Target, an aldehyde-activating protein from Pseudomonadota: MQGSCLCGAVRYEADRIQYIQLCHCRTCQKAQGAPYIAGGAVLRSDFRWLSGEHLLSAYESSPGKYRRFCSVCGTPIMSDRESLPHIALRVTTLDEDPGLRPSYHIWTQDDCPWTASSSDLPQHTQWPPEKQT

Starting minibinder, 74 residues: GSNMTPIQLLIFIMDNLPDADANELEAEYQRFRRRARAQGLTDERAIIDEFGRIIVERARHHPKMRPILERGEQ

Co-folded model of the target and the binder:
């Protein structure tokens, strides 16, 4: 499976994703600008950069744990605690369906209350019907 | 998923332990890996799989890891 950042300058390959989890912690919310993230556990032996590795930047969010992102477009790619045998891939950066779905939510106690939604909100498959104002 | 593999359960335990315990387990993994490679085992997936089997068996009787293991097996 291949994936890329928004601008396409950083590209990677992941041979297997062990599982996907949805993390709602405050650090993930801040790092992504999103209510939660979809993180895939990928063994380091199953992961490789195809191009643009030199364009990656990193933020050390805790000792030995790096959040790696494209320095050109800002797309977060992974969380990387160097002592672990695996990385946490941002699976929404995959260019193809990994054949897996999320197994569970974690850190839901940190849910952002001003972005928490219910199933009763109006749903549109594209833009809402009206286009003015 | 229904039945996680030893590798998947190992990663799940590592991700869900408190930081101090996770750091100790990470250090144990690195020592195990160094020993395996020194003995000629260079297949990283095989190394992780063997360590995963050891940790999953230990976790069945470990007060901090057992609740995490049980969640991963559901």
């Amino acid at each position: 499976m291949q994936g890329s950042c928004l601008c396409g300058a950083v590209r990677y390959e992941a041979d297997r994703i062990q599982y996907i989890q949805l993390c709602h912690c405050r650090t993930c919310q801040k790092a992504q600008g999103a209510p939660y993230i979809a993180g895939g556990a990928v063994l380091r032996s199953d992961f490789r950069w195809l191009s643009g590795e030199h364009l990656l930047s990193a933020y050390e969010s805790s000792p030995g744990k790096y959040r790696r992102f494209c320095s050109v477009c800002g797309t977060p790619i992974m969380s990387d605690r160097e002592s672990l045998p695996h990385i946490a891939l941002r699976v929404t950066t995959l260019d193809e369906d990994p054949g897996l779905r999320p197994s569970y939510h974690i850190w839901t106690q940190d849910d952002c209350p001003w972005t928490a939604s219910s199933s009763d909100l109006p749903q549109h498959t594209q833009w809402p019907p009206e286009k003015q104002t | 998923g229904s039945n996680m593999t030893p590798i998947q359960l190992l990663i799940f335990i590592m991700d869900n332990l408190p930081d101090a315990d996770a750091n100790e387990l990470e250090a144990e993994y690195q020592r195990f890996r160094r020993r395996a490679r020194a003995q000629g085992l260079t297949d990283e997936r095989a190394i992780i799989d063997e360590f995963g089997r050891i940790i999953v068996e230990r976790a069945r009787h470990h007060p901090k890891m057992r609740p995490i293991l049980e969640r991963g097996e559901q």

The binder's first helix lies across target strand residues Q18, Y19, L43 and H86, with Y104 to one side. Its second helix meets target R81 and the S83–P85 loop, and its third sits by target L43, D46 and R16. All structures and outcomes here are computed rather than measured, with each effect coming from a comparison of predicted interfaces. Each design is built on the best one so far, which I call the parent sequence.

## Design 1: I48→T

With I48→T, predicted binding holds steady. In helix 3, isoleucine rests against target L43 and P85, while the smaller, more polar threonine reaches only P85. The L43 contact from this position seems dispensable, but nothing is gained, so I48 stays.

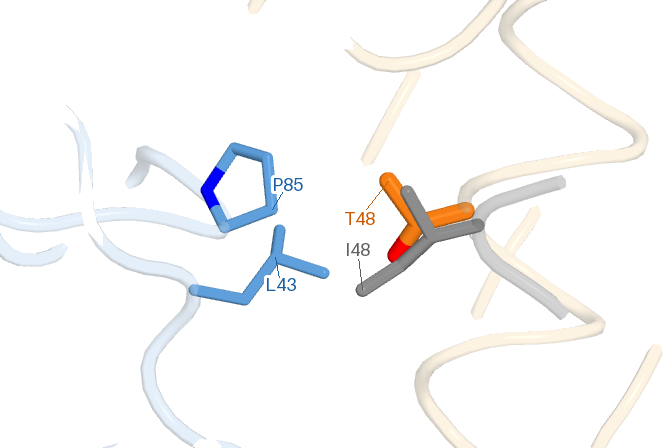
I48→T beside target L43 and P85, with the old side chain gray, the new one orange and target residues blue. Each close-up shows one of several predicted models, with close polar atoms joined by dashes; a bond that most other predictions lack is treated as absent in the text.

## Design 2: I11→L

Carrying I11→L, the binder is predicted to bind more strongly than the parent sequence. This helix 1 isoleucine touches target Q18, Y19 and H86. Leucine keeps Q18 and H86, reaches L43 and makes a backbone hydrogen bond to Y19. Moving the branch one carbon outward probably fits the same hydrophobic volume better, and leucine also suits a helix. L11 is carried forward.

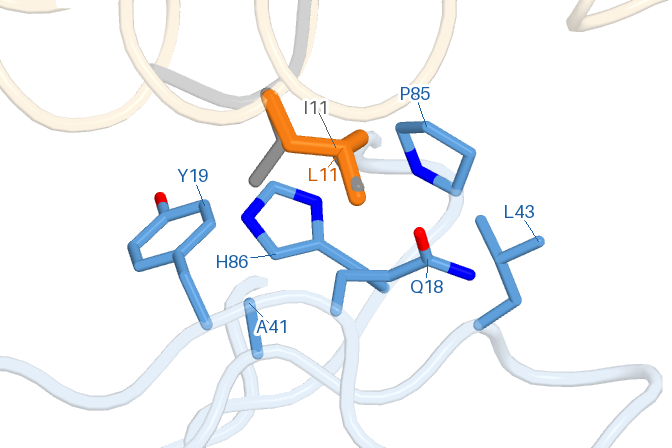
I11→L among target Q18, Y19, L43 and H86.

## Design 3: Q30→H

Given Q30→H, the model expects diminished binding. Both residues hydrogen-bond from helix 2 to the backbone of target S83, so the contacts don't explain the loss. Q30 stays.

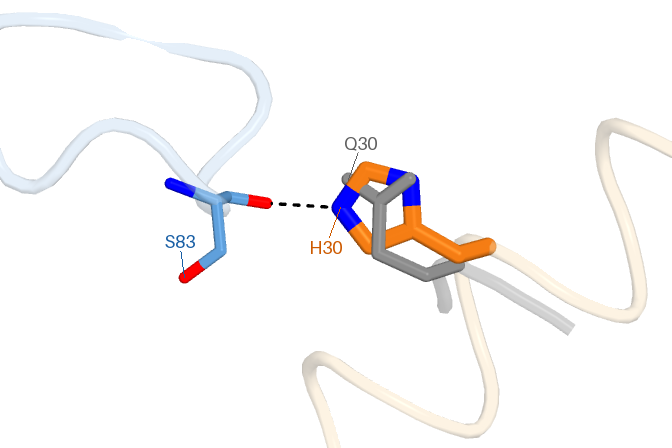
Q30→H next to target S83.

## Design 4: D15→S

Try D15→S, and binding drops sharply, per the model. The helix 1 aspartate hydrogen-bonds to target Y19 and H86 and rests against the latter. With serine, the binder cannot be placed reliably. Serine may be too short to bridge those partners, and it lacks the charge. D15 is kept.

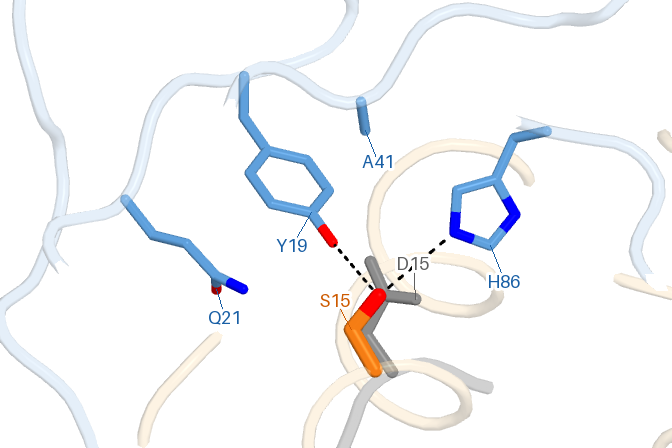
D15→S with target Y19, Q21, A41 and H86.

## Design 5: R71→M and G72→A

With R71→M and G72→A together, the modelled interaction is stronger than the parent sequence's. Neither original helix 4 residue has a lasting target contact. Afterwards both make backbone hydrogen bonds to target Y104, and methionine also lies against that tyrosine. A nonpolar side chain suits an aromatic neighbour, and alanine may steady the helix end, but their contributions can't be separated. Both are carried forward.

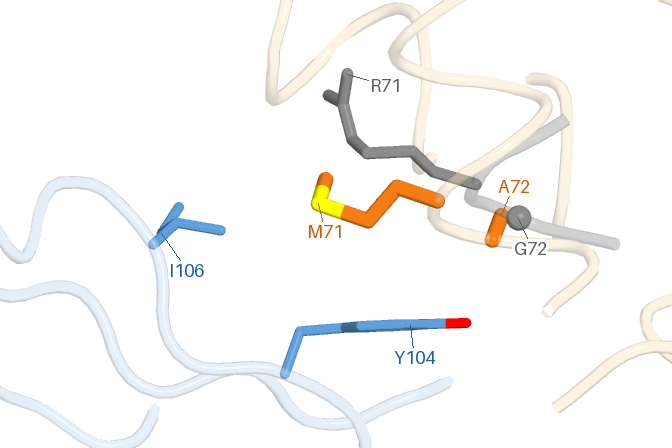
R71→M and G72→A near target Y104 and I106.

## Design 6: D15→F

Given D15→F, expected binding is greatly diminished. Phenylalanine cannot reproduce the aspartate's hydrogen bonds to target Y19 and H86, and no dependable complex emerges. An aromatic ring looks like a poor substitute even among aromatic neighbours, so D15 remains.

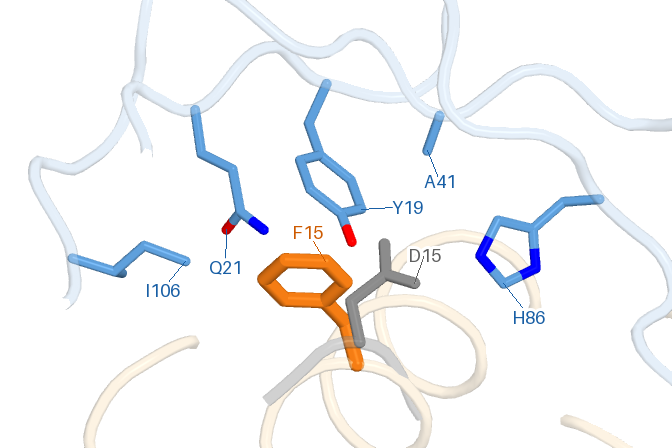
D15→F with target Y19, Q21, H86 and I106.

## Design 7: D15→H

With D15→H, predicted binding falls steeply. Histidine can hydrogen-bond, yet the model settles on no clear binding mode. Polarity alone is apparently not enough: target Y19 and H86 seem to prefer the shape and charge of a compact carboxylate. The parent sequence is unchanged.

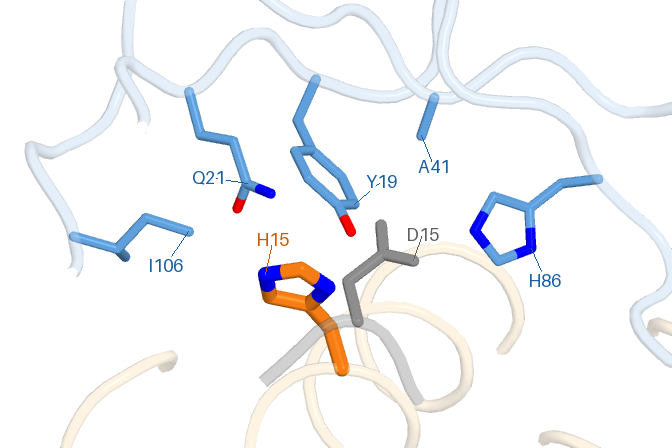
D15→H near target Y19, Q21, H86 and I106.

## Design 8: L11→F

Carrying L11→F, the binder forms a far weaker predicted interaction than the parent sequence. Leucine fits among target Q18, L43 and H86, whereas phenylalanine leaves the binder's placement uncertain. The rigid ring may be too bulky to let helix 1 seat properly. L11 stays.

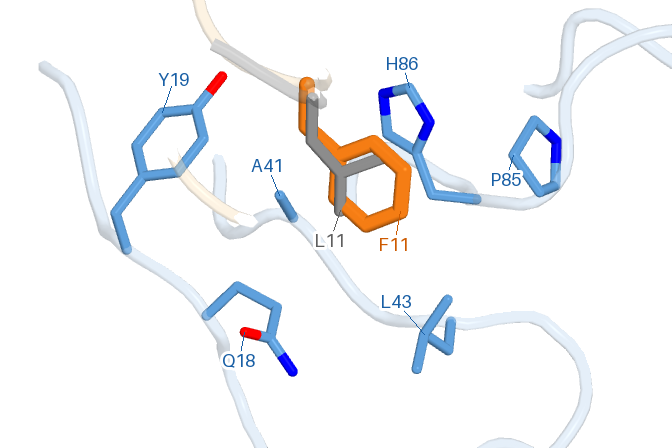
L11→F among target Q18, Y19, L43 and H86.

## Design 9: Y29→I

Given Y29→I, the model expects much poorer binding. This helix 2 tyrosine lies against target P85, and the isoleucine design has no trustworthy bound structure. Aromatic faces pair well with proline rings, which a shorter, branched side chain probably can't imitate. Y29 is retained.

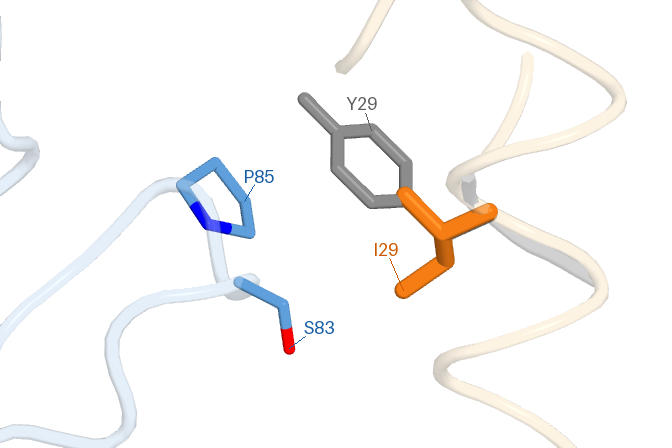
Y29→I beside target S83 and P85.

## Design 10: L11→F and Y29→W

Try L11→F with Y29→W, and modelled binding drops a long way. W29 still meets target P85. F11 keeps leucine's contacts and adds packing against target Y19, A41 and P85, but binder I7 comes off target L43. That would fit a large ring displacing its own helix, so touching more residues need not help. Since L11→F alone already fares badly, tryptophan's effect is unclear. Neither change is kept.

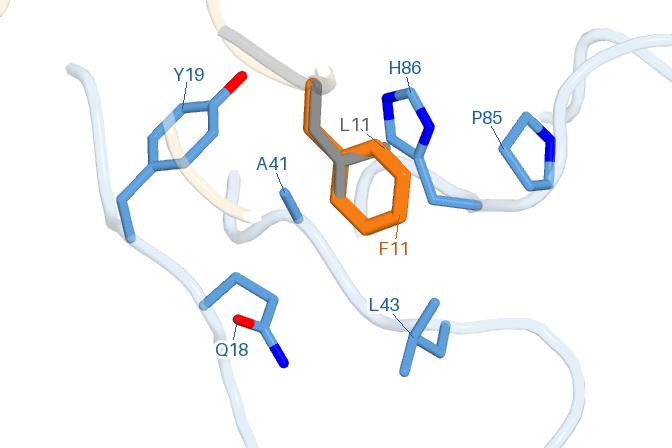
L11→F with target Q18, Y19, A41, L43, P85 and H86.

## Design 11: E73→M

Carrying E73→M, the binder matches the parent sequence in predicted strength. The helix 4 glutamate only grazes target Y104, and methionine finds no consistent partner, so there seems little at stake here. E73 stays.

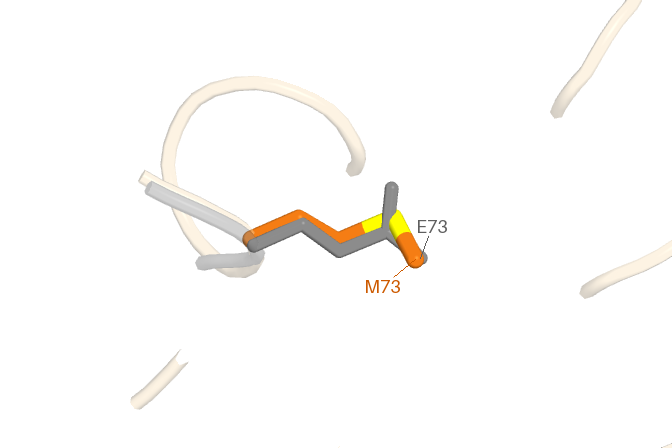
E73→M, with no target residue close enough to draw.

## Design 12: L11→Y and E73→V

Given L11→Y and E73→V, expected binding is much reduced. Leucine's fit against target Q18, L43 and H86 gives way to a complex the model can't resolve. I suspect the tyrosine, given the phenylalanine result and the tolerance for methionine at 73, though this pair doesn't isolate it. Both changes are dropped.

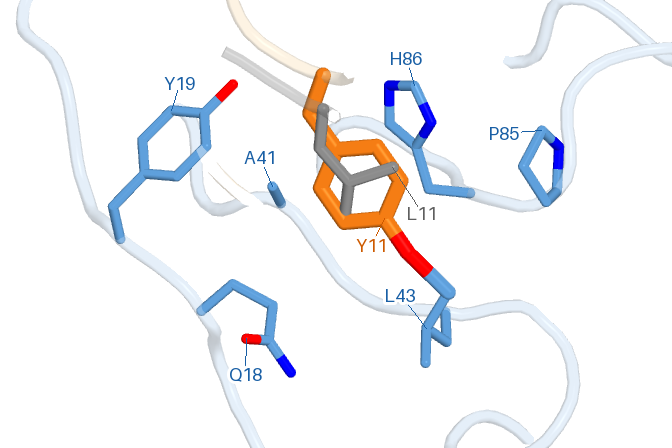
L11→Y among target Q18, Y19, L43 and H86.

## Design 13: E26→G

With E26→G, binding rises substantially, per the model. The helix 2 glutamate looks useful: it forms a salt bridge with target R81, hydrogen-bonds to S83 and lies against both of them and L84. Glycine merely brushes S83 and L84.

Elsewhere, however, binder D19 now touches and hydrogen-bonds to target S62 and makes a backbone hydrogen bond to R81, while binder M71 loses its packing against target Y104. Removing the side chain plausibly lets helix 2 settle into a better position, outweighing the lost contacts and glycine's usual cost in a helix. G26 is carried forward.

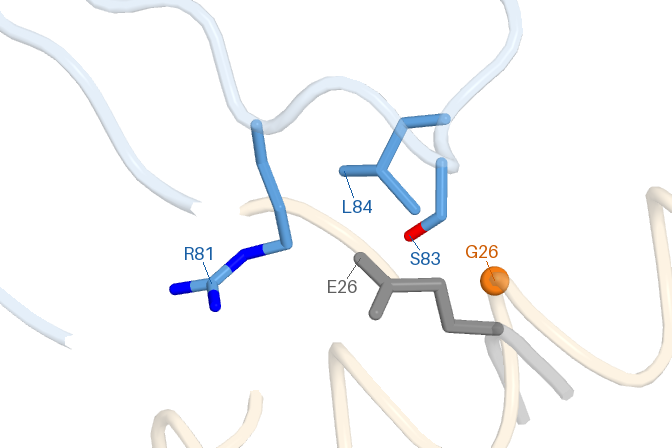
E26→G facing target R81, S83 and L84.

## Design 14: R45→E

With R45→E, the predicted interaction is on a par with the parent sequence's. In helix 3, arginine pairs with target D46 but sits near the positive target R16. Glutamate pairs with R16 instead and touches target L43, while binder G1 and M4 pick up contacts with target Y104. Trading one salt bridge for another appears to even out, and R45 stays.

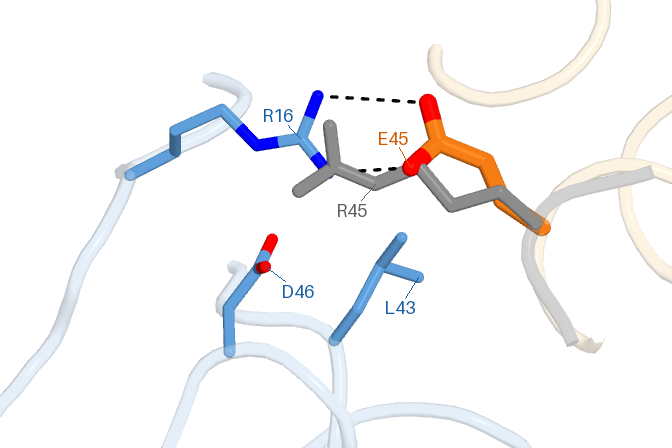
R45→E near target R16, L43 and D46.

## Design 15: Y29→R

Given Y29→R, the model expects far weaker binding. Arginine still touches target P85 and adds a hydrogen bond to the S83 backbone, but binder Q30 loses its own bond there. A new contact between binder N23 and target R81 evidently doesn't compensate. As with isoleucine, the missing aromatic face may be the problem. Y29 remains.

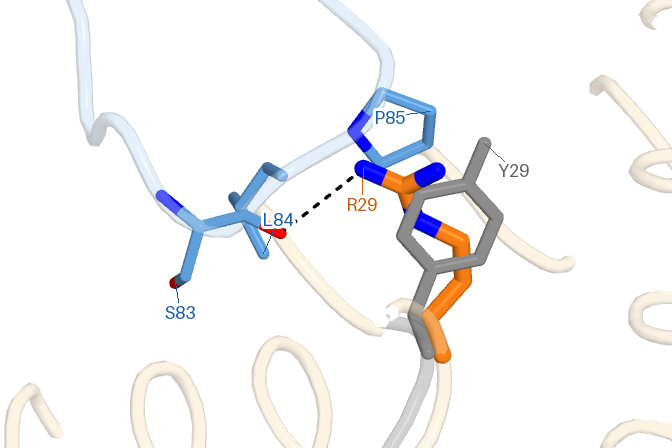
Y29→R beside target S83, L84 and P85.

## Design 16: F12→W

Try F12→W, and computed binding stays about level. Both helix 1 residues lie against target Y19 and Y104 and make a backbone hydrogen bond to Y19. Tryptophan also reaches target Q21, so there seems to be room for a larger ring, though no clear reward. F12 is kept.

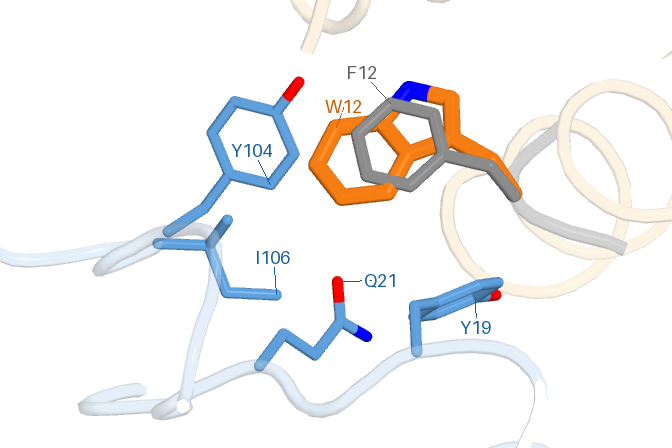
F12→W with target Y19, Q21, Y104 and I106.

## Design 17: M4→V

Carrying M4→V, the binder is predicted to bind about as well as the parent sequence. Methionine reaches target Y19 from the N-terminal loop, and the shorter valine holds no lasting contact. That contact probably contributes little, and M4 stays.

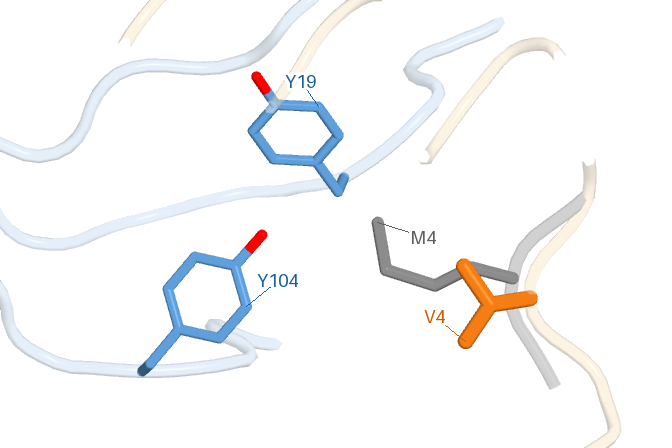
M4→V near target Y19 and Y104.

## The overall best and what the target wants

Design 13 ranks best, with predicted binding far above the starting sequence's. It carries I11→L, E26→G, R71→M and G72→A.

Its sequence: GSNMTPIQLLLFIMDNLPDADANELGAEYQRFRRRARAQGLTDERAIIDEFGRIIVERARHHPKMRPILEMAEQ

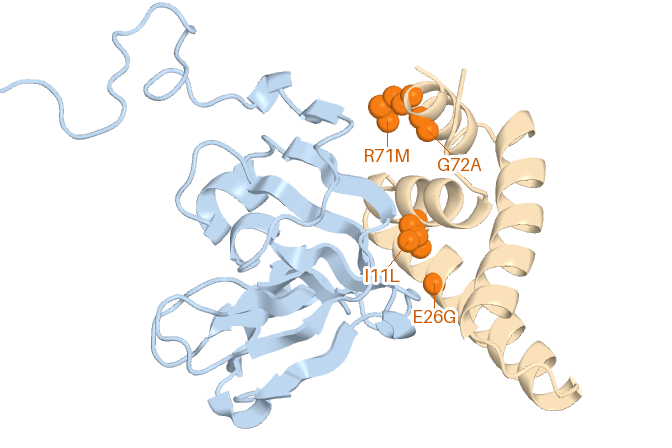
The final complex, target pale blue and binder pale orange, with side chains that differ from the start as orange spheres.

On helix 1, the predictions favor leucine at binder position 11, among target Q18, L43 and H86, and aspartate at 15, bonded to target Y19 and H86. Avoid aromatic rings at 11, and serine, histidine or phenylalanine at 15. Either phenylalanine or tryptophan serves at 12. Binder I7, Q8 and M14 also line the interface, but are untested.

On helix 2, they favor tyrosine at 29 against target P85, rather than isoleucine or arginine, and glutamine over histidine at 30. Glycine is preferred to glutamate at 26, apparently because it lets binder D19 reach target S62 and R81, so an existing salt bridge is not always worth protecting.

Near target Y104, the predictions favor binder M71 and A72 as a pair. Binder positions 4, 45, 48 and 73 each tolerate the single change tried alone there, making them the likeliest places to vary while holding L11, D15, G26 and Y29 fixed.